# Side-chain changes in a minibinder against a Bacillota immunoglobulin

The starting design is an 83-residue minibinder that lays its first two helices, and the loop between them, against the target. That target is a Bacillota protein annotated as an immunoglobulin, possibly just one domain of it. All structures and binding outcomes here are computed, not measured.

Target sequence: MKLTKYEQETIINFNNDEQEASIYTASPQMMRKLDALAAAYPEHYRVVGQTEVSKTYSCEKHLINLRKPRKQNEEHSQWARQRMQKMNRHKNAGNL

Starting design: SREQQQAIQQMRFIVDNIVQRLGRHPGREKIIEEAIAELQWFADNTSYPQKREALEKFIDLLKSGRLEAEEFERVLEEFLAQQ

Computed backbone of the complex, before any changes:
């Protein structure tokens, strides 16, 4: 019998005193990603515990990163800025 | 020592993770079984006798139905006091 999706948790633990973070996961998707990272970068990611349905990994704390939102929002802002610049050029030409 | 420091870090994280999962899934036997399996793996794969002993005490708590966070913290404090 398997864990439910609600029970397939991921828990990341670190503190300000130590350099390593601990990643527990029972999510198959997260295990696939972390296994690939451990295979590609064994000096940075390693498996330190496991069960039939979960794994625990260790990595350097600084590798835990919070990403900015997708660039789609920046592209919309850039498009809006370009429209503002075009309006300003039009206003300058209208001073004729 | 480096071995002691690693054991201390691992034991703190193990306790925090298990207490959190037990609290989020009260009475869920599969979560208790998973925690026992996790602790058994750590116990089987450590060469540090004091860490193994503490892990076996955590397993005993789970098997006896003593699942309160205070029980796990007591065992953790005993382990830390030995370091």
């Amino acid at each position: 019998m398997k864990l439910t999706k609600y029970e397939q948790e991921t828990i990341i633990n670190f503190n300000n005193d130590e350099q390593e973070a601990s990643i527990y996961t029972a999510s198959p998707q997260m295990m696939r990603k972390l296994d690939a990272l451990a295979a590609a970068y064994p000096e940075h990611y390693r498996v330190v515990g496991q069960t039939e349905v979960s794994k625990t990994y260790s990595c350097e704390k600084h590798l835990i990163n919070l990403r900015k939102p997708r660039k789609q929002n920046e592209e919309h802002s850039q498009w809006a800025r370009q429209r503002m610049q075009k309006m300003n050029r039009h206003k300058n030409a209208g001073n004729l | 020592s480096r071995e002691q420091q690693q054991a201390i870090q691992q034991m703190r994280f193990i306790v925090d993770n298990i207490v959190q999962r037990l609290g989020r899934h009260p009475g869920r036997e599969k979560i208790i079984e998973e925690a026992i399996a996790e602790l058994q793996w750590f116990a089987d794969n450590t060469s540090y006798p004091q860490k193994r002993e503490a892990l076996e005490k955590f397993i005993d708590l789970l098997k006896s139905g003593r699942l309160e966070a205070e029980e796990f913290e007591r065992v953790l404090e005993e382990f830390l006091a030995q370091q």

Binder helix 1 lies across the target's strands, meeting I11, N13, S22 and Y24. The binder's loop sits by target Y6, E7 and E9, and helix 2 runs from target E7 past Y24 to the stretch from V48 to S54. Each variant is built on and compared with the template, meaning the best design so far.

## F13→Y

Binder F13, in helix 1, rests against target N13, F14 and S22. With tyrosine there, the design ranks about the same. The ring keeps those contacts and adds hydrogen bonds to target N15 and E18, which may only repay the cost of taking a hydroxyl out of water. F13 stays.

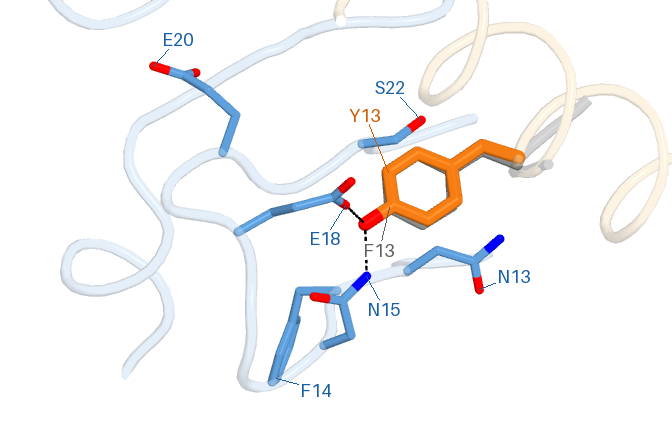
F13→Y near target N13, F14, N15, E18 and S22, with the old side chain gray, the new one orange and target residues blue. Only one of the repeated predictions is pictured each time, with dashes for its possible hydrogen bonds; the text follows the consensus of the predictions, so the two can differ.

## H25→S

H25, in the binder's loop, nestles against target Y6, E7 and E9 and hydrogen-bonds to E9. The serine variant is expected to be a much weaker binder and is dropped. It cannot be placed reliably on the target, perhaps because serine is too small to cover what the ring covers.

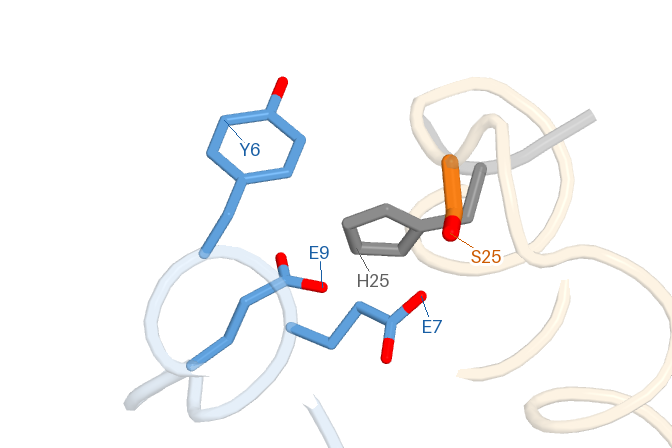
H25→S overlaid on the template's pose, with target Y6, E7 and E9.

## Q9→M

In helix 1, binder Q9 touches target E18 and hydrogen-bonds to the backbone of target E20. Methionine leaves the ranking essentially unchanged, so Q9 remains. The hydrogen bond gives way to packing against both glutamates, apparently an even trade.

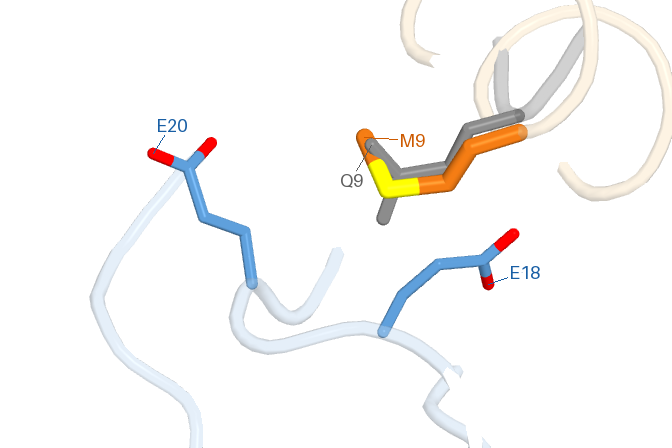
Q9→M beside target E18 and E20.

## W41→A

Binder W41, in helix 2, covers target V48, G49 and Q50. Cut back to alanine, the design ranks about level with the template, which is retained. A41 only grazes target Q50, but binder F42 shifts from target G49 to T56, and binder N17 picks up target I11. Either the tryptophan contributes little or these adjustments make up for it.

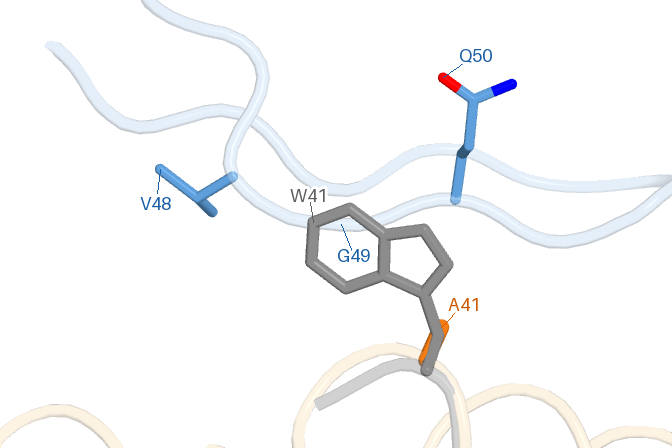
W41→A facing target V48, G49 and Q50.

## A37→D

Binder A37 sits in helix 2 against target T51. Aspartate makes no real difference to the ranking and is not adopted. It keeps the T51 contact, and binder E34 gains packing with target Y24, but the new charge finds no partner.

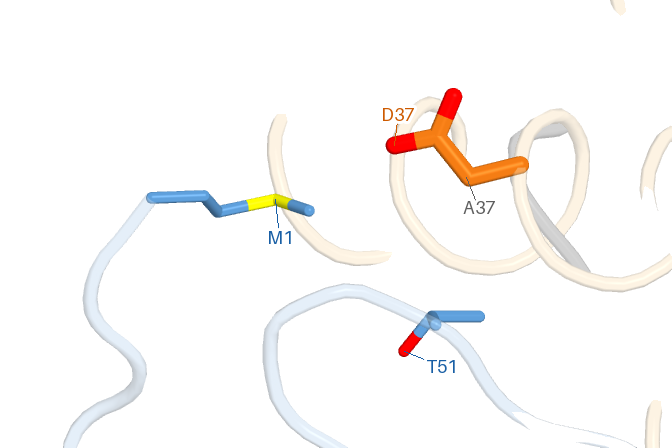
A37→D near target M1 and T51.

## A37→L

The same binder alanine, next to target T51, now becomes leucine. This variant ranks better and takes over as the template. L37 only brushes target M1 and T51, while binder E34 gains contact with target V53. Binder R28 stops packing against target E7 but keeps its salt bridge. Leucine's own contacts explain little, so the benefit may lie in how helix 2 settles.

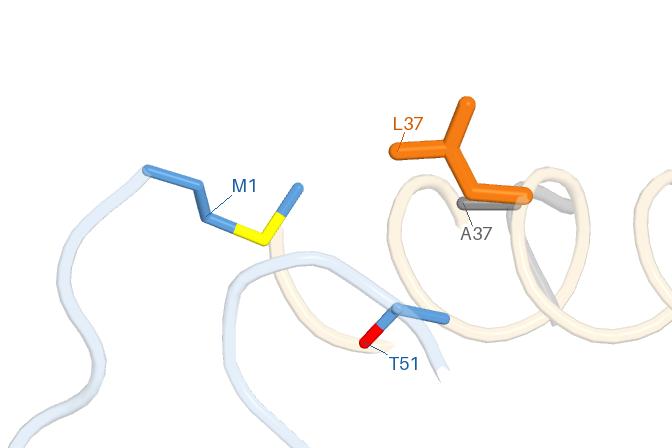
A37→L with target M1 and T51.

## I31→L

Binder I31, early in helix 2, leans on target E7. Swapping it for its isomer gives a design that ranks far worse, so isoleucine stays. The modelled complex becomes uncertain. With size and hydrophobicity nearly unchanged, the position of the side chain's branch may be what matters.

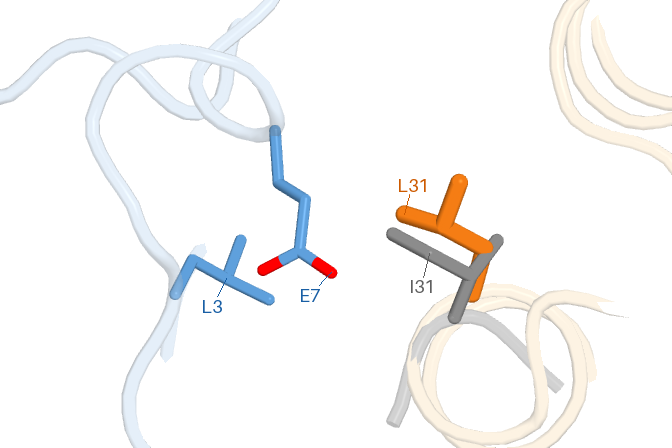
I31→L beside target L3 and E7.

## R28→N

R28, in the binder's loop, forms a salt bridge with target E7. With asparagine, the design is expected to be a stronger binder, and the change is carried forward. N28 hydrogen-bonds to E7 and binder K30 takes up the salt bridge, although binder N17 loses a hydrogen bond to target N13. The short amide plausibly lets two side chains share the glutamate.

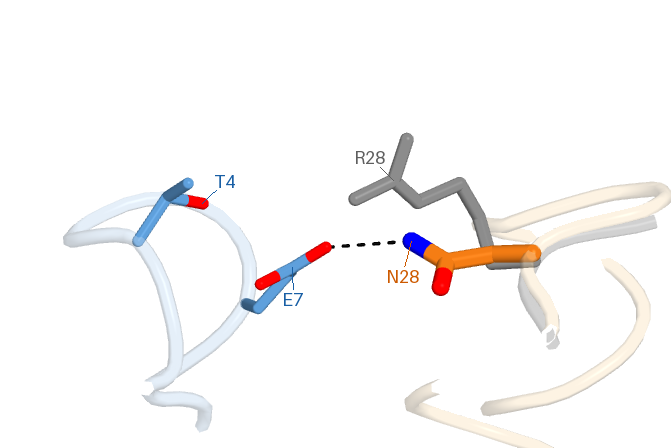
R28→N near target T4 and E7.

## F13→K

Binder F13, against target N13, F14 and S22, is now replaced by lysine. The ranking holds about steady, and the template keeps F13. K13 loses target F14 but still touches N13 and S22, forms a salt bridge with E18 and hydrogen-bonds to the E20 backbone. Binder E38 also meets target T51. The polar gains seem to balance the loss of the ring.

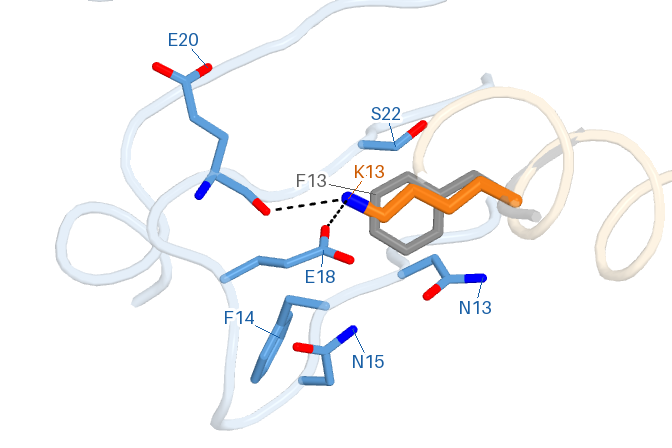
F13→K among target N13, F14, E18, E20 and S22.

## N28→Q

Binder N28 hydrogen-bonds to target E7, and glutamine offers the same amide one carbon farther out. The variant ranks far worse and is discarded, with no dependable placement on the target. Length alone cannot explain this, since the longer arginine is tolerated in the earlier templates. Asparagine may suit the loop's backbone shape, while arginine could compensate through its charge.

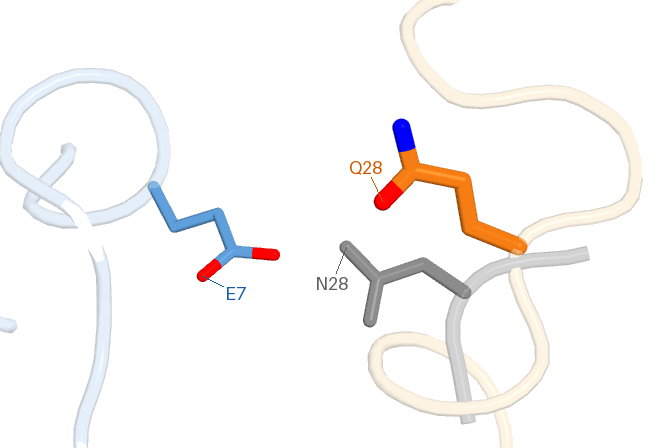
N28→Q next to target E7.

## R24→L

Binder R24, at the end of helix 1, starts out in a salt bridge with target E9 but only skims Y6 and E9 in the current template. The leucine variant is expected to be a far weaker binder, so R24 stays. Its binding mode is unresolved, which such light contacts do not explain. Positive charge near target E7 and E9 may matter even without a close pairing.

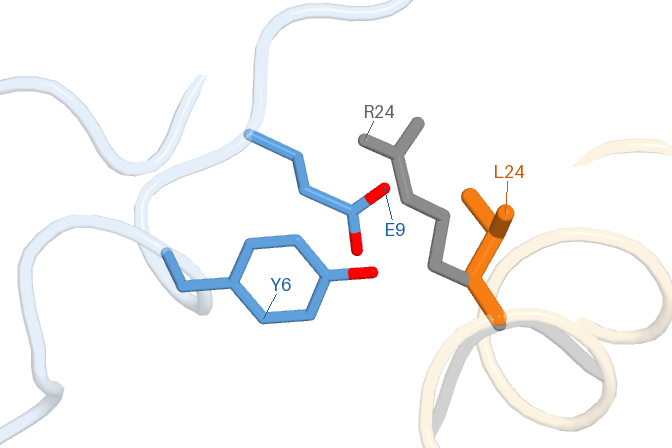
R24→L overlaid on the template's pose, with target Y6 and E9.

## H25→E

Binder H25, which touches target Y6, E7 and E9, is changed to glutamate. This ranks much worse than the template and is set aside. No trustworthy complex emerges. An acid beside two target acids is probably repelled, and the similar result with serine suggests that losing the histidine is costly in itself.

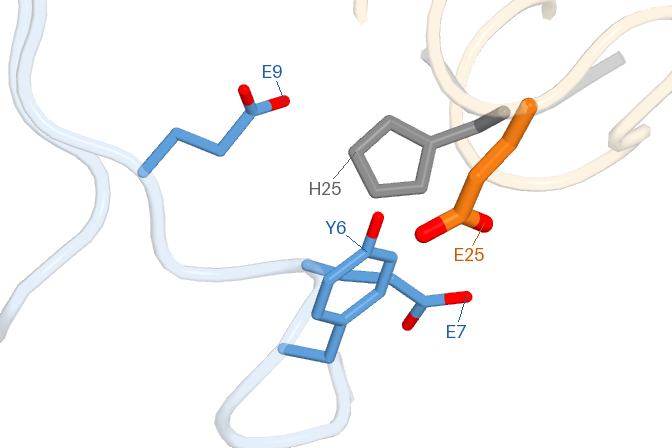
H25→E superimposed on the template's pose, beside target Y6, E7 and E9.

## F13→R

Arginine now replaces binder F13 over target N13, F14 and S22. The design ranks worse, and F13 is kept. Like lysine, R13 forms a salt bridge with target E18 and a hydrogen bond to the E20 backbone, but it gives up all the original packing. Phenylalanine, tyrosine and lysine all retain contact with target N13 and S22, so that is likely the important part.

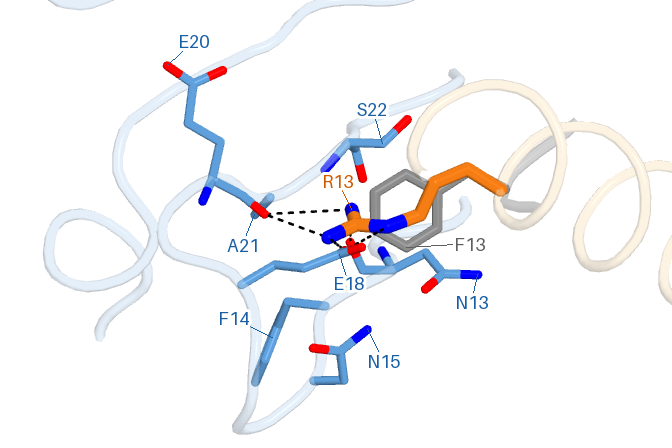
F13→R among target N13, F14, E18, E20 and S22.

## I31→Y

Binder I31, against target E7, becomes tyrosine. A much weaker binder is expected, and the template is unchanged. The variant's position on the target is too uncertain to read contacts from. Taken with leucine, this suggests a snug site that suits isoleucine's shape and cannot take a large ring.

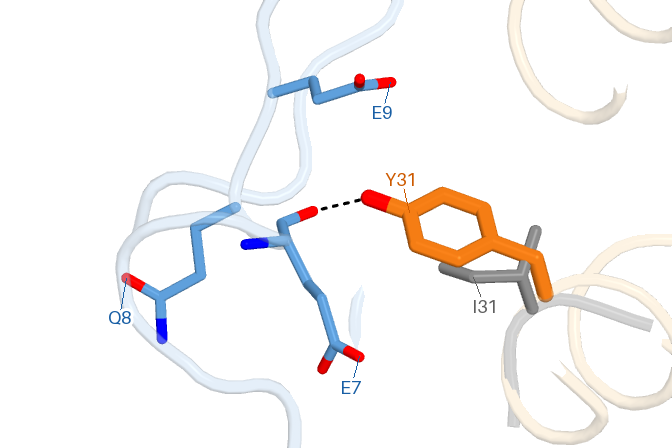
I31→Y near target E7, Q8 and E9.

## R21→E

Binder R21, in helix 1, lies against target I11 and Y24 and hydrogen-bonds to the tyrosine. Reversing its charge makes the design rank far worse, so R21 stays. No convincing arrangement of the pair is found. Glutamate is shorter, lacks arginine's hydrogen-bond donors and brings negative charge near target E9, any of which could contribute.

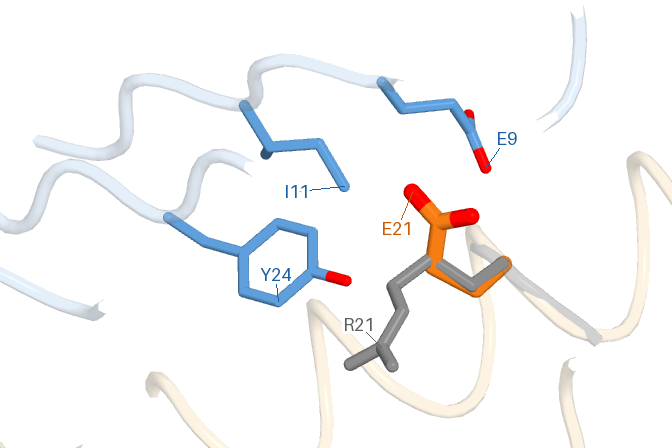
R21→E overlaid on the template's pose, with target E9, I11 and Y24.

## R21→I

Isoleucine puts a purely hydrophobic side chain where binder R21 meets target I11 and Y24. This variant is expected to be a much weaker binder and is not kept. Its docking is also uncertain. Removing the charge is apparently enough to do harm, or else the missing reach and hydrogen bond to Y24 are responsible.

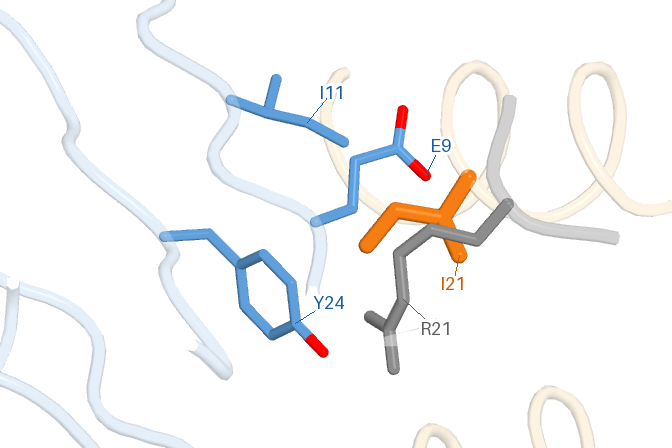
R21→I beside target E9, I11 and Y24.

## R21→V

Valine is a smaller replacement for binder R21 at target I11 and Y24. It ranks far worse, leaving arginine in place, and yields no reliable complex. All three replacements lack arginine's length and its positive, hydrogen-bonding tip, so these variants cannot separate the two features.

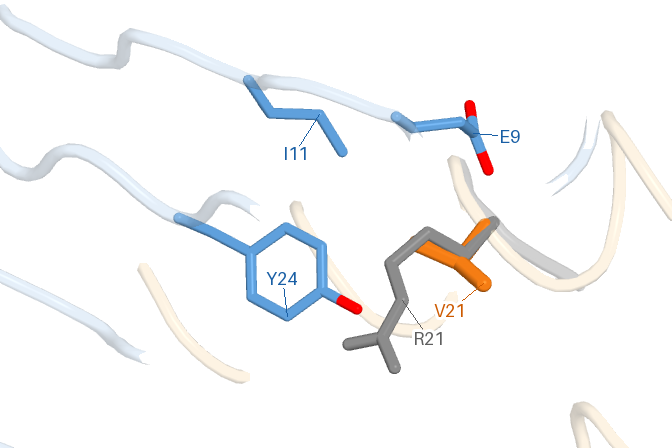
R21→V superimposed on the template's pose, near target E9, I11 and Y24.

## W41→N

Binder W41, spread over target V48, G49 and Q50, is changed to asparagine. The design ranks better and becomes the template. N41 touches target Q50 and hydrogen-bonds to its backbone, while binder F42 gains target V48 and T56. Alanine also lets F42 reach T56, yet makes no difference in an earlier template. The gain therefore probably comes from the backbone hydrogen bond, F42's added contact with V48, or both.

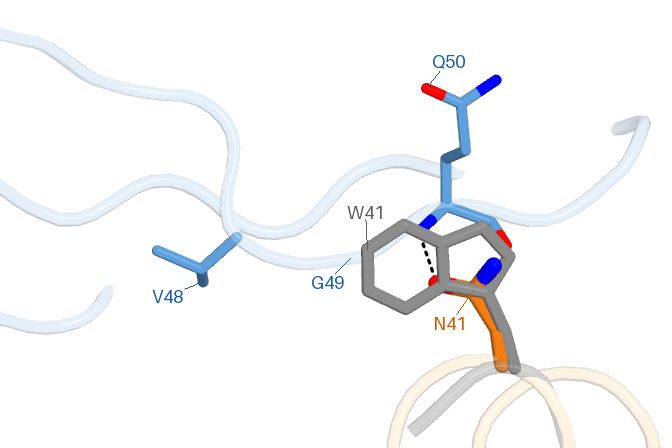
W41→N facing target V48, G49 and Q50.

## E34→L

In the current template, binder E34 in helix 2 touches target M1, T51 and V53 and hydrogen-bonds to T51 and S54. The leucine variant is expected to be a much stronger binder, and it is kept. L34 loses the hydrogen bonds but holds the packing and adds target L3. Binder E38 now hydrogen-bonds to target Y24 and touches T51, and binder D16 hydrogen-bonds to target N13. Target M1, L3 and V53 form a greasy patch, which likely suits leucine better than a partly buried charge.

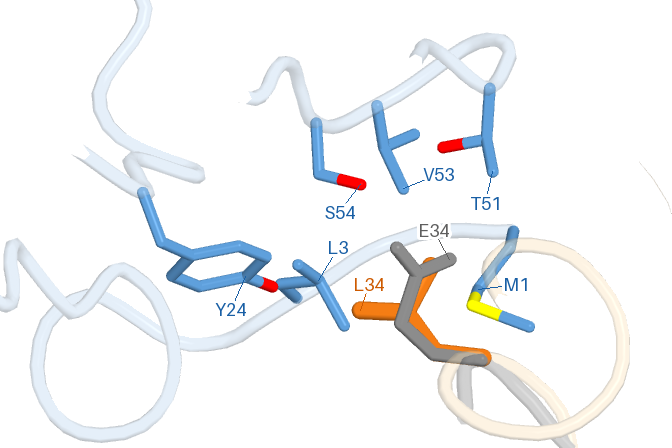
E34→L among target M1, L3, Y24, T51, V53 and S54.

## The resulting design

The best design overall carries R28→N/E34→L/A37→L/W41→N. It ranks far better than the starting design, and its interface is predicted with confidence.

Final sequence: SREQQQAIQQMRFIVDNIVQRLGRHPGNEKIIELAILELQNFADNTSYPQKREALEKFIDLLKSGRLEAEEFERVLEEFLAQQ

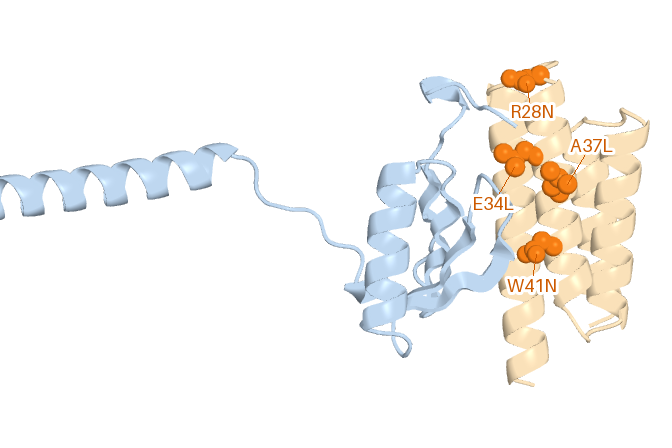
The final complex, with the target pale blue, the binder pale orange and side chains that differ from the start as orange spheres.

## What this target wants from a binder

Around target Y6, E7 and E9, the predictions favor binder R24, H25, N28 and I31, with K30 supplying a salt bridge to E7. Next door, they favor R21 against target I11 and Y24. This region is the least forgiving, and even the conservative I31→L and N28→Q are predicted to be very costly. Avoid acids at binder positions 21 and 25, and the aliphatic replacements tried for R21 and R24.

Along helix 2, the predictions favor hydrophobic L34 against target M1, L3, T51 and V53, with E38 hydrogen-bonding to target Y24 and S54. Leucine is preferred at binder position 37, though it makes little direct contact. Position 41 does best with a small amide that reaches the target's Q50 backbone, alongside binder F42 on target V48 and T56.

The early part of helix 1 is more tolerant. Binder position 9 accepts glutamine or methionine, and position 13 accepts phenylalanine, tyrosine or lysine. There, the predictions favor keeping contact with target N13 and S22 over trading it for a salt bridge.